User: The target is a NADAR domain-containing protein from a marine sediment metagenome: MNTIDSFRGTYAFFSNFYPAKVTYNGYTYQTSEHAFQAAKTTNKKDHDYIVNATLKQVKARSREIKSRWRPDWHSVKTVIMAEIVYHKFDQNPSLCARLKATGDAILIEGNWWRDTYWGVYEGKGKNMLGKVLMIVRNNL

The starting binder is a nanobody: QVQLQESGGGLVQAGGSLRLSCAASGNVSSILRMGWYRQAPGKEREFVAGIFFSLTNYADSVKGRFTISRDNAKNTVYLQMNSLKPEDTAVYYCAAKLKPYGTWYWGQGTQVTVSS

Predicted structure:
């Protein structure tokens, strides 16, 4: 069984920061990261603030408005990520084909920035983005 | 277009159990995600539980007490509610989110009343 543990180079398209448009909840986002951060918002002003960010800004802008995130965010964030990832690959056929071509490979978001929820840092983490990608791969 | 029909609500004593069902019909192949929300009188509708293929998620207030499951052959989602509390009293709504763009569809709701 093969393992892909870095979302860079050939596998950069697994990253939420990869430039792939995704339409979700009636809006077309420039990346799945923008879609994910915008999903935290509860009003149009905050939504516009997030979606108009550059990739470098988008996470920082989300943190600036944290007091106004949807109150259930912690409970829904993983399923929202899964929906957005599904739409990313469903709506981008060339990326869908590349994801399917990984077969039954284990997908791990290896990282150095210490994210242990979405990925794996120094052998530790829940790898939730990797798990979401593998679930989506099996249901496209 | 999908239609969602909830059932299984009712009156139950605190500490008791209920099982809610949500049967989906219509364009069921387009359903991407299903879940349960609830609304108590004078309060906003709040998330309870969701299911996306094999992934499940729960509100903190029900974790460990409620279980969501799905029967794909029947296009039906269940909410097993154990150790019910008066605070669980609400109208429970089934919701489905459809591909390709995540459009929401809602059932009409089923009342759950937990007496002390």
């Amino acid at each position: 069984m093969n393992t892909i543990d870095s979302f860079r180079g050939t596998y950069a398209f697994f990253s939420n920061f990869y430039p792939a448009k995704v339409t979700y909840n009636g809006y077309t986002y420039q990346t799945s990261e923008h879609a994910f951060q915008a999903a935290k918002t509860t009003n149009k002003k905050d939504h516009d603030y997030i979606v108009n960010a550059t990739l470098k800004q988008v996470k920082a802008r989300s943190r600036e408005i944290k007091s106004r995130w949807r109150p259930d965010w912690h409970s829904v964030k993983t399923v929202i990520m899964a929906e957005i990832v599904y739409h990313k690959f469903d709506q981008n056929p060339s990326l869908c084909a590349r994801l399917k071509a990984t077969g039954d490979a284990i997908l791990i978001e290896g990282n150095w920035w210490r994210d242990t929820y979405w990925g794996v840092y120094e052998g530790k983490g829940k790898n939730m983005l990797g798990k979401v990608l593998m679930i989506v791969r099996n249901n496209l | 277009q999908v239609q969602l029909q909830e059932s299984g609500g009712g009156l139950v004593q605190a500490g008791g159990s209920l099982r809610l069902s949500c049967a989906a019909s219509g364009n069921v192949s387009s359903i991407l995600r299903m879940g349960w929300y609830r609304q108590a009188p004078g309060k906003e509708r709040e998330f309870v539980a969701g299911i996306f293929f094999s992934l499940t998620n729960y509100a903190d207030s029900v974790k460990g007490r409620f279980t969501i499951s799905r029967d794909n052959a029947k296009n039906t989602v269940y909410l097993q509610m154990n150790s019910l509390k008066p605070e669980d009293t609400a109208v429970y709504y089934c919701a489905a989110k459809l591909k390709p763009y995540g459009t929401w569809y809602w059932g009409q709701g089923t009342q759950v009343t937990v007496s002390s």

How does it sit?

Expert: It lies across a mostly helical face. Numbering each chain sequentially, CDR2's Phe52, Phe53 and Leu55 cover a largely hydrophobic target patch of Ala82, Tyr86 and Ile135. The binder's Arg33 and Lys97 form salt bridges with target Glu83, while CDR3's backbone hydrogen-bonds to target Asn25, His87 and Gln91. All structures and effects here come from computer prediction, not measurement. Each design is compared with the reference, the best so far.

User: Tyr58 in CDR2 grazes target Ser75. Does Tyr58→Phe send predicted binding up, down or flat?

Expert: Flat. Phenylalanine grazes the same residue, so the hydroxyl seems dispensable.

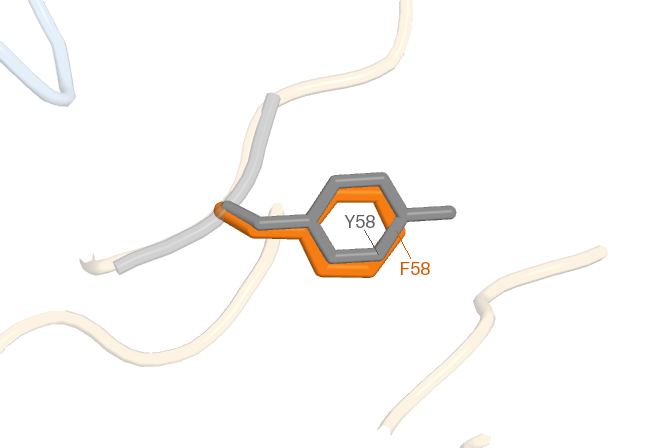
Tyr58→Phe, with old side chains gray, new ones orange and target residues blue, though none is close enough to draw here. In every panel, a dashed line is a polar contact in that particular model; the text goes by what most predictions agree on, which may be fewer bonds.

User: Phe52 rests on target Ala82 and Tyr86, and Phe53 on Tyr86, Ile135 and Asn139. With Phe52→Pro and Phe53→Tyr, does the binder hold on as well?

Expert: No, predicted binding is far weaker, and the pose is unreliable. Proline removes an aromatic ring and constrains the backbone, making it the likelier culprit.

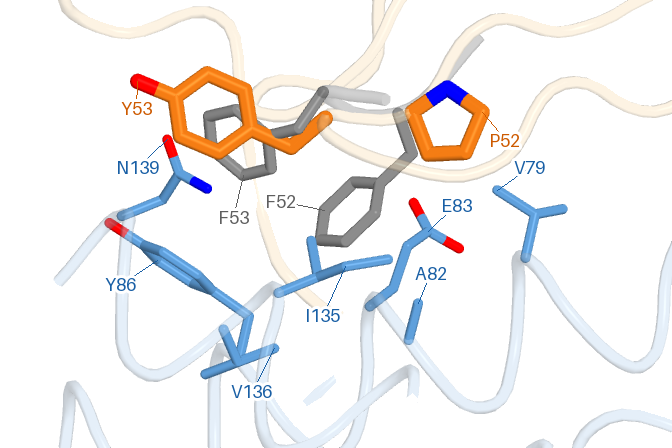
Phe52→Pro and Phe53→Tyr, overlaid on the reference pose, near target Ala82, Tyr86 and Ile135.

User: Gly102 in CDR3 brushes target Asn25 and His87. Would Gly102→Leu be a better or worse order?

Expert: Worse; predicted binding drops. Leucine reaches target Tyr24, Asn25 and His87, but binder Lys97 loses its hydrogen bonds to Tyr24 and Asn25, perhaps through crowding.

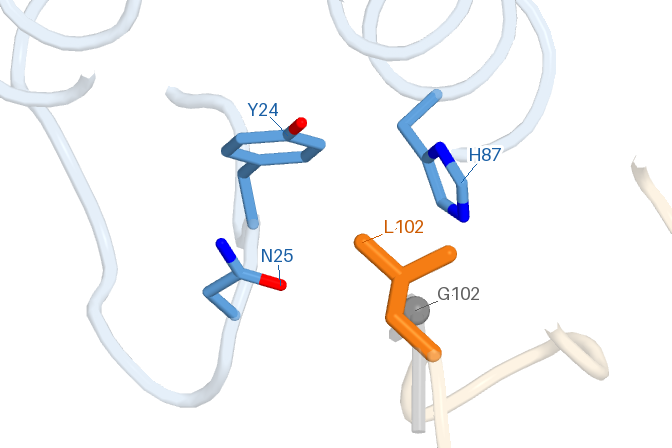
Gly102→Leu beside target Tyr24, Asn25 and His87.

User: Tyr101 touches target Thr23 and pairs backbones with Asn25. Up, down or flat for Tyr101→Trp with Gly102→His?

Expert: Flat, as modelled. Neither newcomer keeps a steady contact, and binder Pro100 loses its hydrogen bonds. The contacts don't explain why this costs so little.

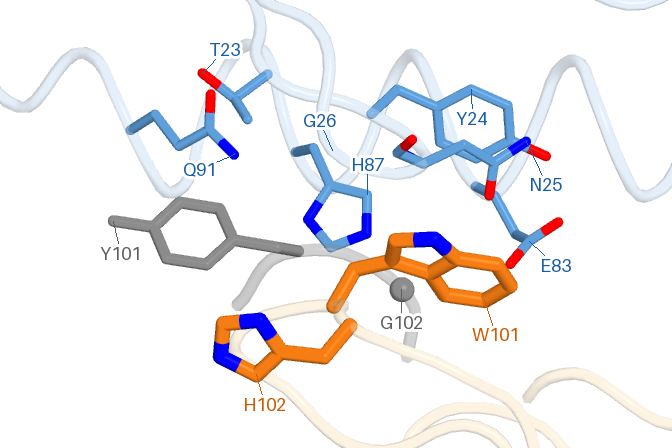
Tyr101→Trp and Gly102→His near target Thr23, Asn25 and His87.

User: Leu32 in CDR1 meets target Tyr86 and His87, while Ser54 skims Ile135. Does the grip survive Leu32→Val, Ser54→Arg and Tyr58→His?

Expert: Yes, the predicted hold is about equal. Valine keeps Tyr86, and the other two stay peripheral, which probably explains the tolerance.

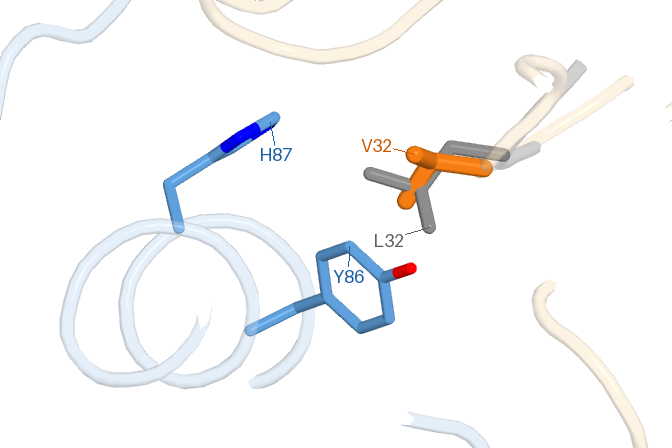
Leu32→Val beside target Tyr86 and His87.

User: Lys99, like Phe53, leans on target Tyr86. Is Phe53→Trp with Tyr58→Asn and Lys99→Ala worth ordering?

Expert: It is predicted to bind worse. The new residues keep the old partners, yet binder Pro100 loses its hydrogen bonds and Tyr101 leaves target Thr23. CDR3 may shift, but no single swap can be blamed.

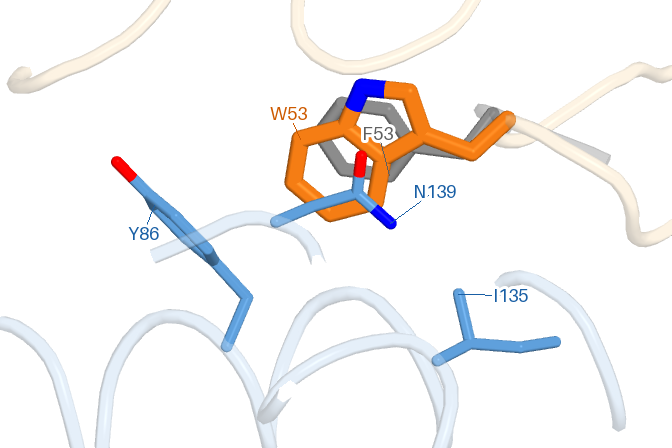
Phe53→Trp against target Tyr86, Ile135 and Asn139.

User: Leu55 lies against target Ile135, which Ser54 only skims. Which way does binding go with Leu32→Met, Ser54→Trp and Leu55→Gln?

Expert: Sharply down in the prediction, with no dependable pose. Polar glutamine may suit the hydrophobic patch poorly, though the other swaps could contribute.

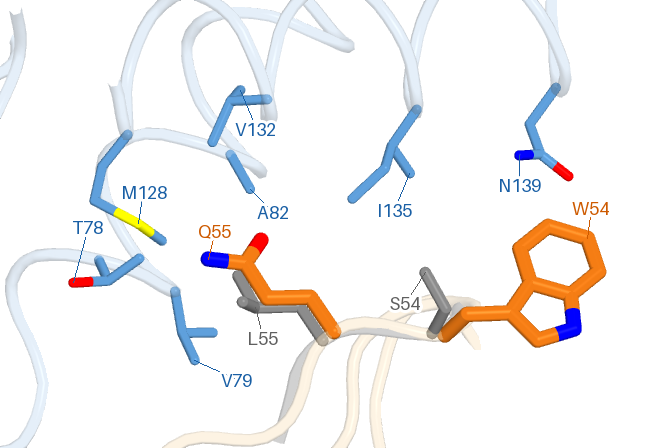
Leu55→Gln and Ser54→Trp near target Val79, Met128 and Ile135.

User: Pro100's backbone bonds to target His87 and Gln91, and Phe53 covers Tyr86, Ile135 and Asn139. Does Phe53→Tyr with Pro100→Asp hold as well?

Expert: Yes, and even better by prediction, so this becomes the reference. Tyr53 keeps Ile135 and Asn139, while Asp100 has no steady partner. Binder Phe52 gains target Ile135 and Leu32 trades His87 for Glu83, so resettled packing may help. Neither swap earns sole credit, but Pro52 now looks more responsible for the earlier drop.

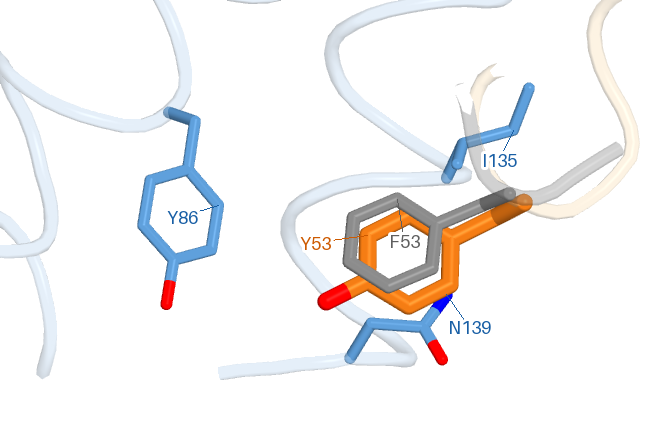
Phe53→Tyr near target Tyr86, Ile135 and Asn139.

User: Leu32 now touches target Glu83 and Tyr86. Should I expect better or worse from ordering Leu32→Ile?

Expert: Neither; predicted binding is about the same. Isoleucine keeps Tyr86 and exchanges Glu83 for His87. Either branched hydrophobic side chain seems adequate.

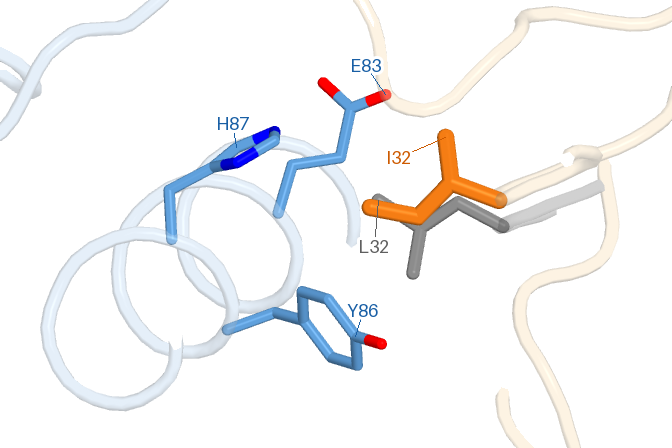
Leu32→Ile beside target Glu83, Tyr86 and His87.

User: Tyr101 now contacts target Thr23 and Gln91, besides its backbone bond to Asn25. Up, down or flat for Tyr101→Gly?

Expert: Up, as computed, and Gly101 joins the reference. The ring's contacts vanish but the Asn25 bond stays, suggesting that the backbone is what matters. The contacts alone don't explain the gain.

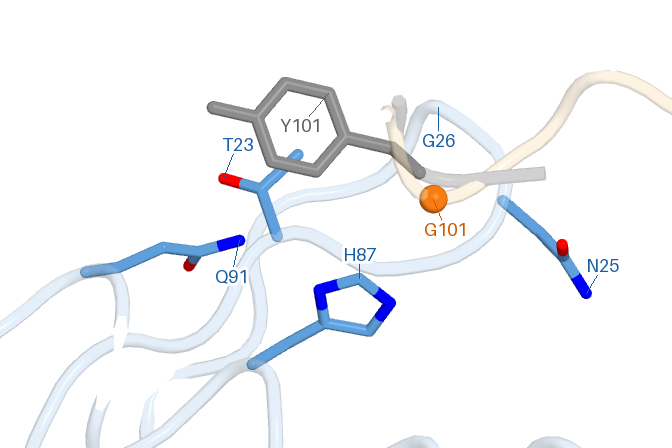
Tyr101→Gly near target Thr23, Asn25 and Gln91.

User: Arg33 and Lys97 both salt-bridge target Glu83, also contacting Val79 and Asn25 respectively. Trp104 has no steady partner. Does the hold last with Arg33→Ser, Lys97→Val and Trp104→Ala?

Expert: Yes, the predicted hold improves, and all three enter the reference. Ser33 hydrogen-bonds to Glu83, Val97 rests against it, and Ala104's backbone bonds to Asn25. Framework Phe47 gains target Asp72, and Phe52 gains Glu83. Smaller side chains may together allow a closer fit that outweighs the lost salt bridges.

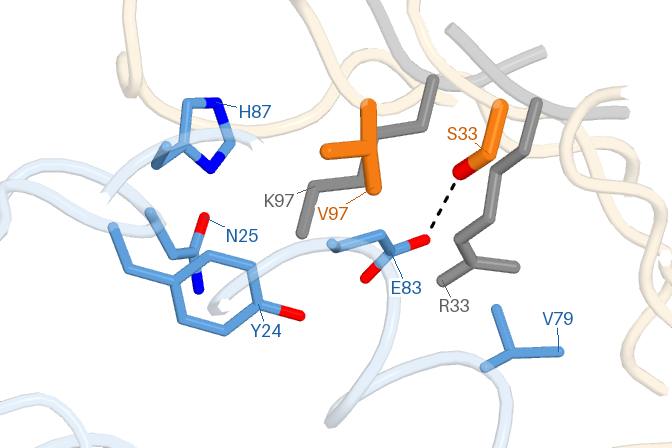
Lys97→Val and Arg33→Ser around target Asn25, Val79 and Glu83.

User: Leu55 now sits on target Thr78. Leu32 and Lys99 touch Tyr86, and Lys99's backbone bonds to His87. Is Leu32→Ile with Leu55→Asp and Lys99→Arg a better order?

Expert: Far worse; predicted binding plunges. Ile32 keeps leucine's contacts and Arg99 adds a hydrogen bond to Tyr86, but Asp55 lands against target Ile135. A charge on that hydrophobic surface is a plausible cause, though not isolated.

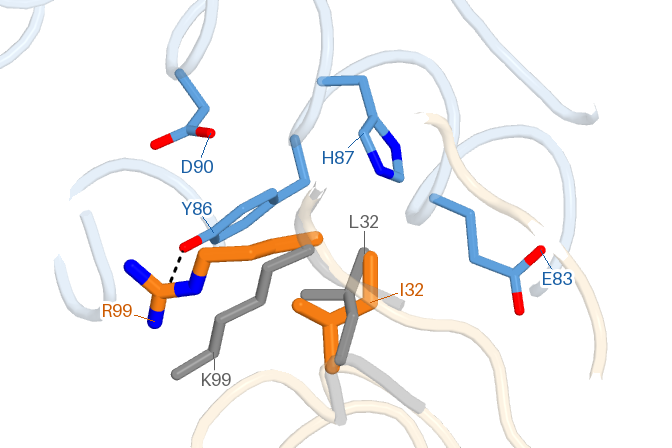
Lys99→Arg and Leu32→Ile near target Glu83, Tyr86 and His87.

User: Gly101's backbone now bonds to target Asn25, Gly26 and His87. Up, down or flat for Gly101→Gln?

Expert: Flat, by prediction. Glutamine keeps only the Asn25 bond and adds contact with target Thr23, so glycine's smallness appears unnecessary.

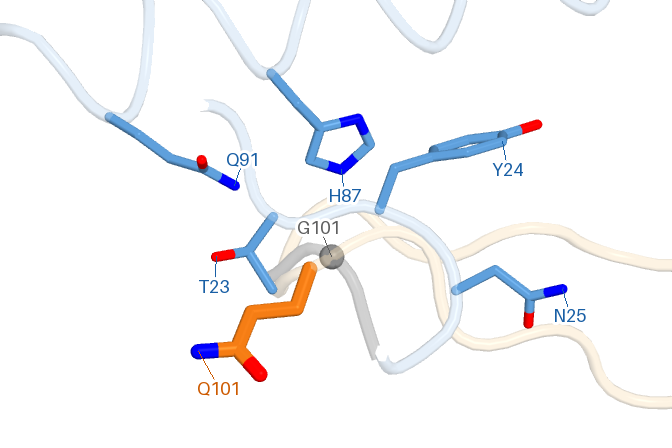
Gly101→Gln near target Thr23, Asn25 and His87.

User: Phe52 now spans target Ala82, Glu83, Tyr86, Ile135 and Val136. Asn57 touches Val79, and Ala59 grazes Ser75. Does it hold as well with Phe52→His, Asn57→Trp and Ala59→Gln?

Expert: No, the modelled hold is much weaker. Trp57 spreads over target Thr78, Val79, Tyr117 and Met128, and Gln59 meets Ser75, but His52 retains only Ala82. The added contacts probably cannot replace the lost hydrophobic packing.

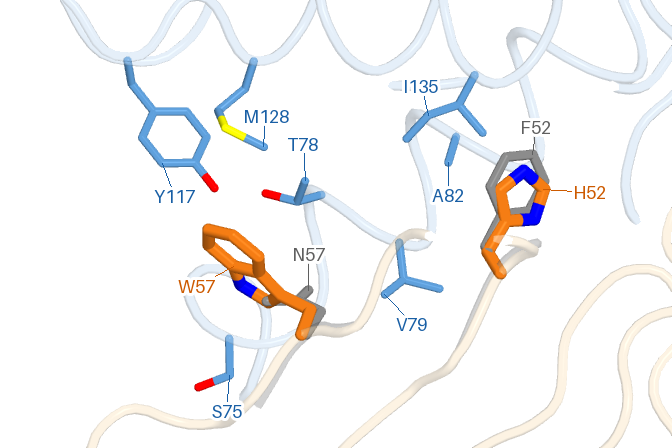
Phe52→His and Asn57→Trp near target Val79, Ala82, Tyr117 and Met128.

User: What about ordering Phe52→Ser alone, at that same spot?

Expert: Far worse; predicted binding falls steeply. Serine scarcely reaches target Val79 and Ala82, and binder Phe47 and Leu98 lose backbone bonds to target Asp72 and His87. This single swap suggests that the phenyl ring anchors the interface.

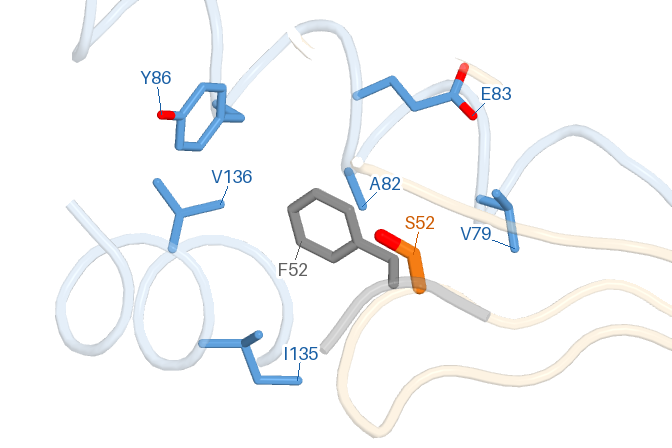
Phe52→Ser facing target Ala82, Tyr86, Ile135 and Val136.

User: Ser33 hydrogen-bonds to target Glu83. Up, down or flat for Ser33→Tyr?

Expert: Down, as predicted. Tyrosine still bonds to Glu83 and adds target Val79, but binder Phe52 loses Glu83, and Leu98 and Lys99 lose their bonds to His87. The ring may wedge the surfaces apart.

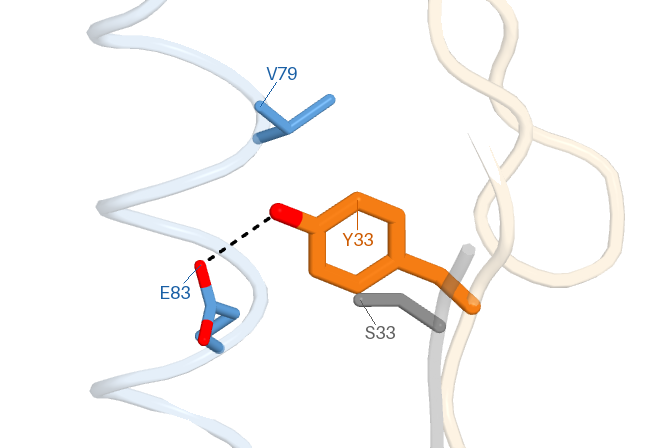
Ser33→Tyr beside target Val79 and Glu83.

User: With Ser33 on target Glu83 and Leu55 on Thr78, does Ser33→Leu plus Leu55→Ile hold as well?

Expert: No, it is predicted to hold far less well. Leu33 touches Glu83 but cannot hydrogen-bond, Ile55 moves onto target Met128, Lys131, Val132 and Ile135, and binder Phe47 leaves Asp72. Bulk at 33 may again displace the binder, though either swap could be responsible.

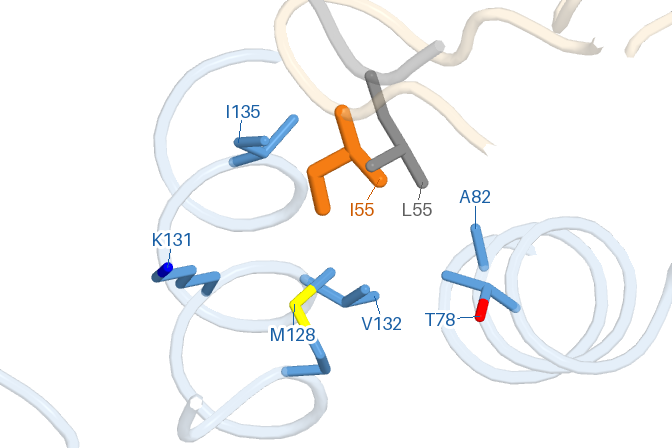
Leu55→Ile near target Thr78, Met128, Val132 and Ile135.

User: Back at Gly101, bonded to target Asn25, Gly26 and His87, would Gly101→His be a better or worse order?

Expert: Neither; predicted binding is similar. Like glutamine, histidine touches target Thr23 and keeps the Asn25 backbone bond, which probably suffices.

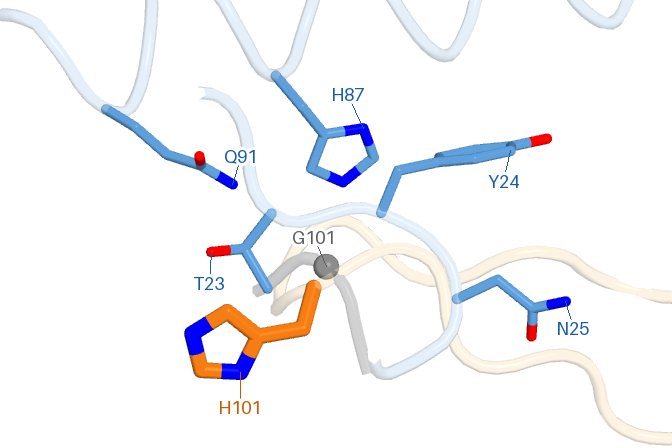
Gly101→His near target Thr23, Asn25 and His87.

User: Which design comes out best overall?

Expert: The one carrying Arg33→Ser, Phe53→Tyr, Lys97→Val, Pro100→Asp, Tyr101→Gly and Trp104→Ala. It has a confidently modelled interface and is predicted to bind far better than the start: QVQLQESGGGLVQAGGSLRLSCAASGNVSSILSMGWYRQAPGKEREFVAGIFYSLTNYADSVKGRFTISRDNAKNTVYLQMNSLKPEDTAVYYCAAVLKDGGTAYWGQGTQVTVSS

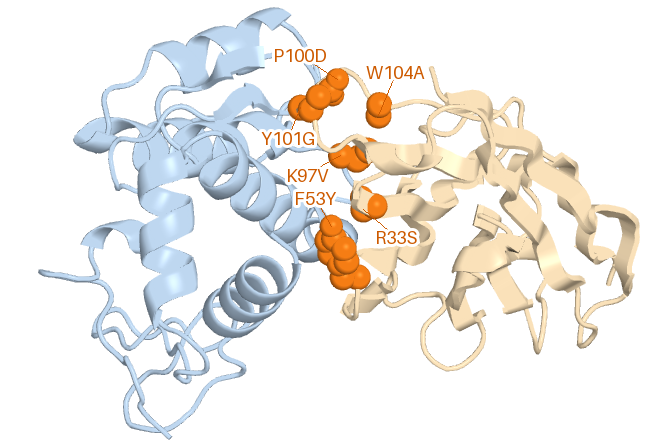
The final complex, with the target pale blue, the binder pale orange and changed side chains as orange spheres.

User: What does this target want from a binder?

Expert: The predictions favor phenylalanine at binder position 52, filling the target patch of Ala82, Tyr86, Ile135 and Val136, flanked by Tyr53 and a branched hydrophobic residue at 32. At target Glu83 they favor compact Ser33 and Val97, introduced together with Ala104, over the original salt bridges. CDR3 supplies backbone hydrogen bonds to target Asn25 and His87, with glycine, glutamine or histidine acceptable at 101, while framework Phe47 holds Asp72, Ser75 and Val76.

They disfavor small or polar residues at 52, tyrosine or probably leucine at 33, and leucine at 102. Leu55 is safest kept, since every design replacing it is predicted to bind far worse, though always alongside other swaps.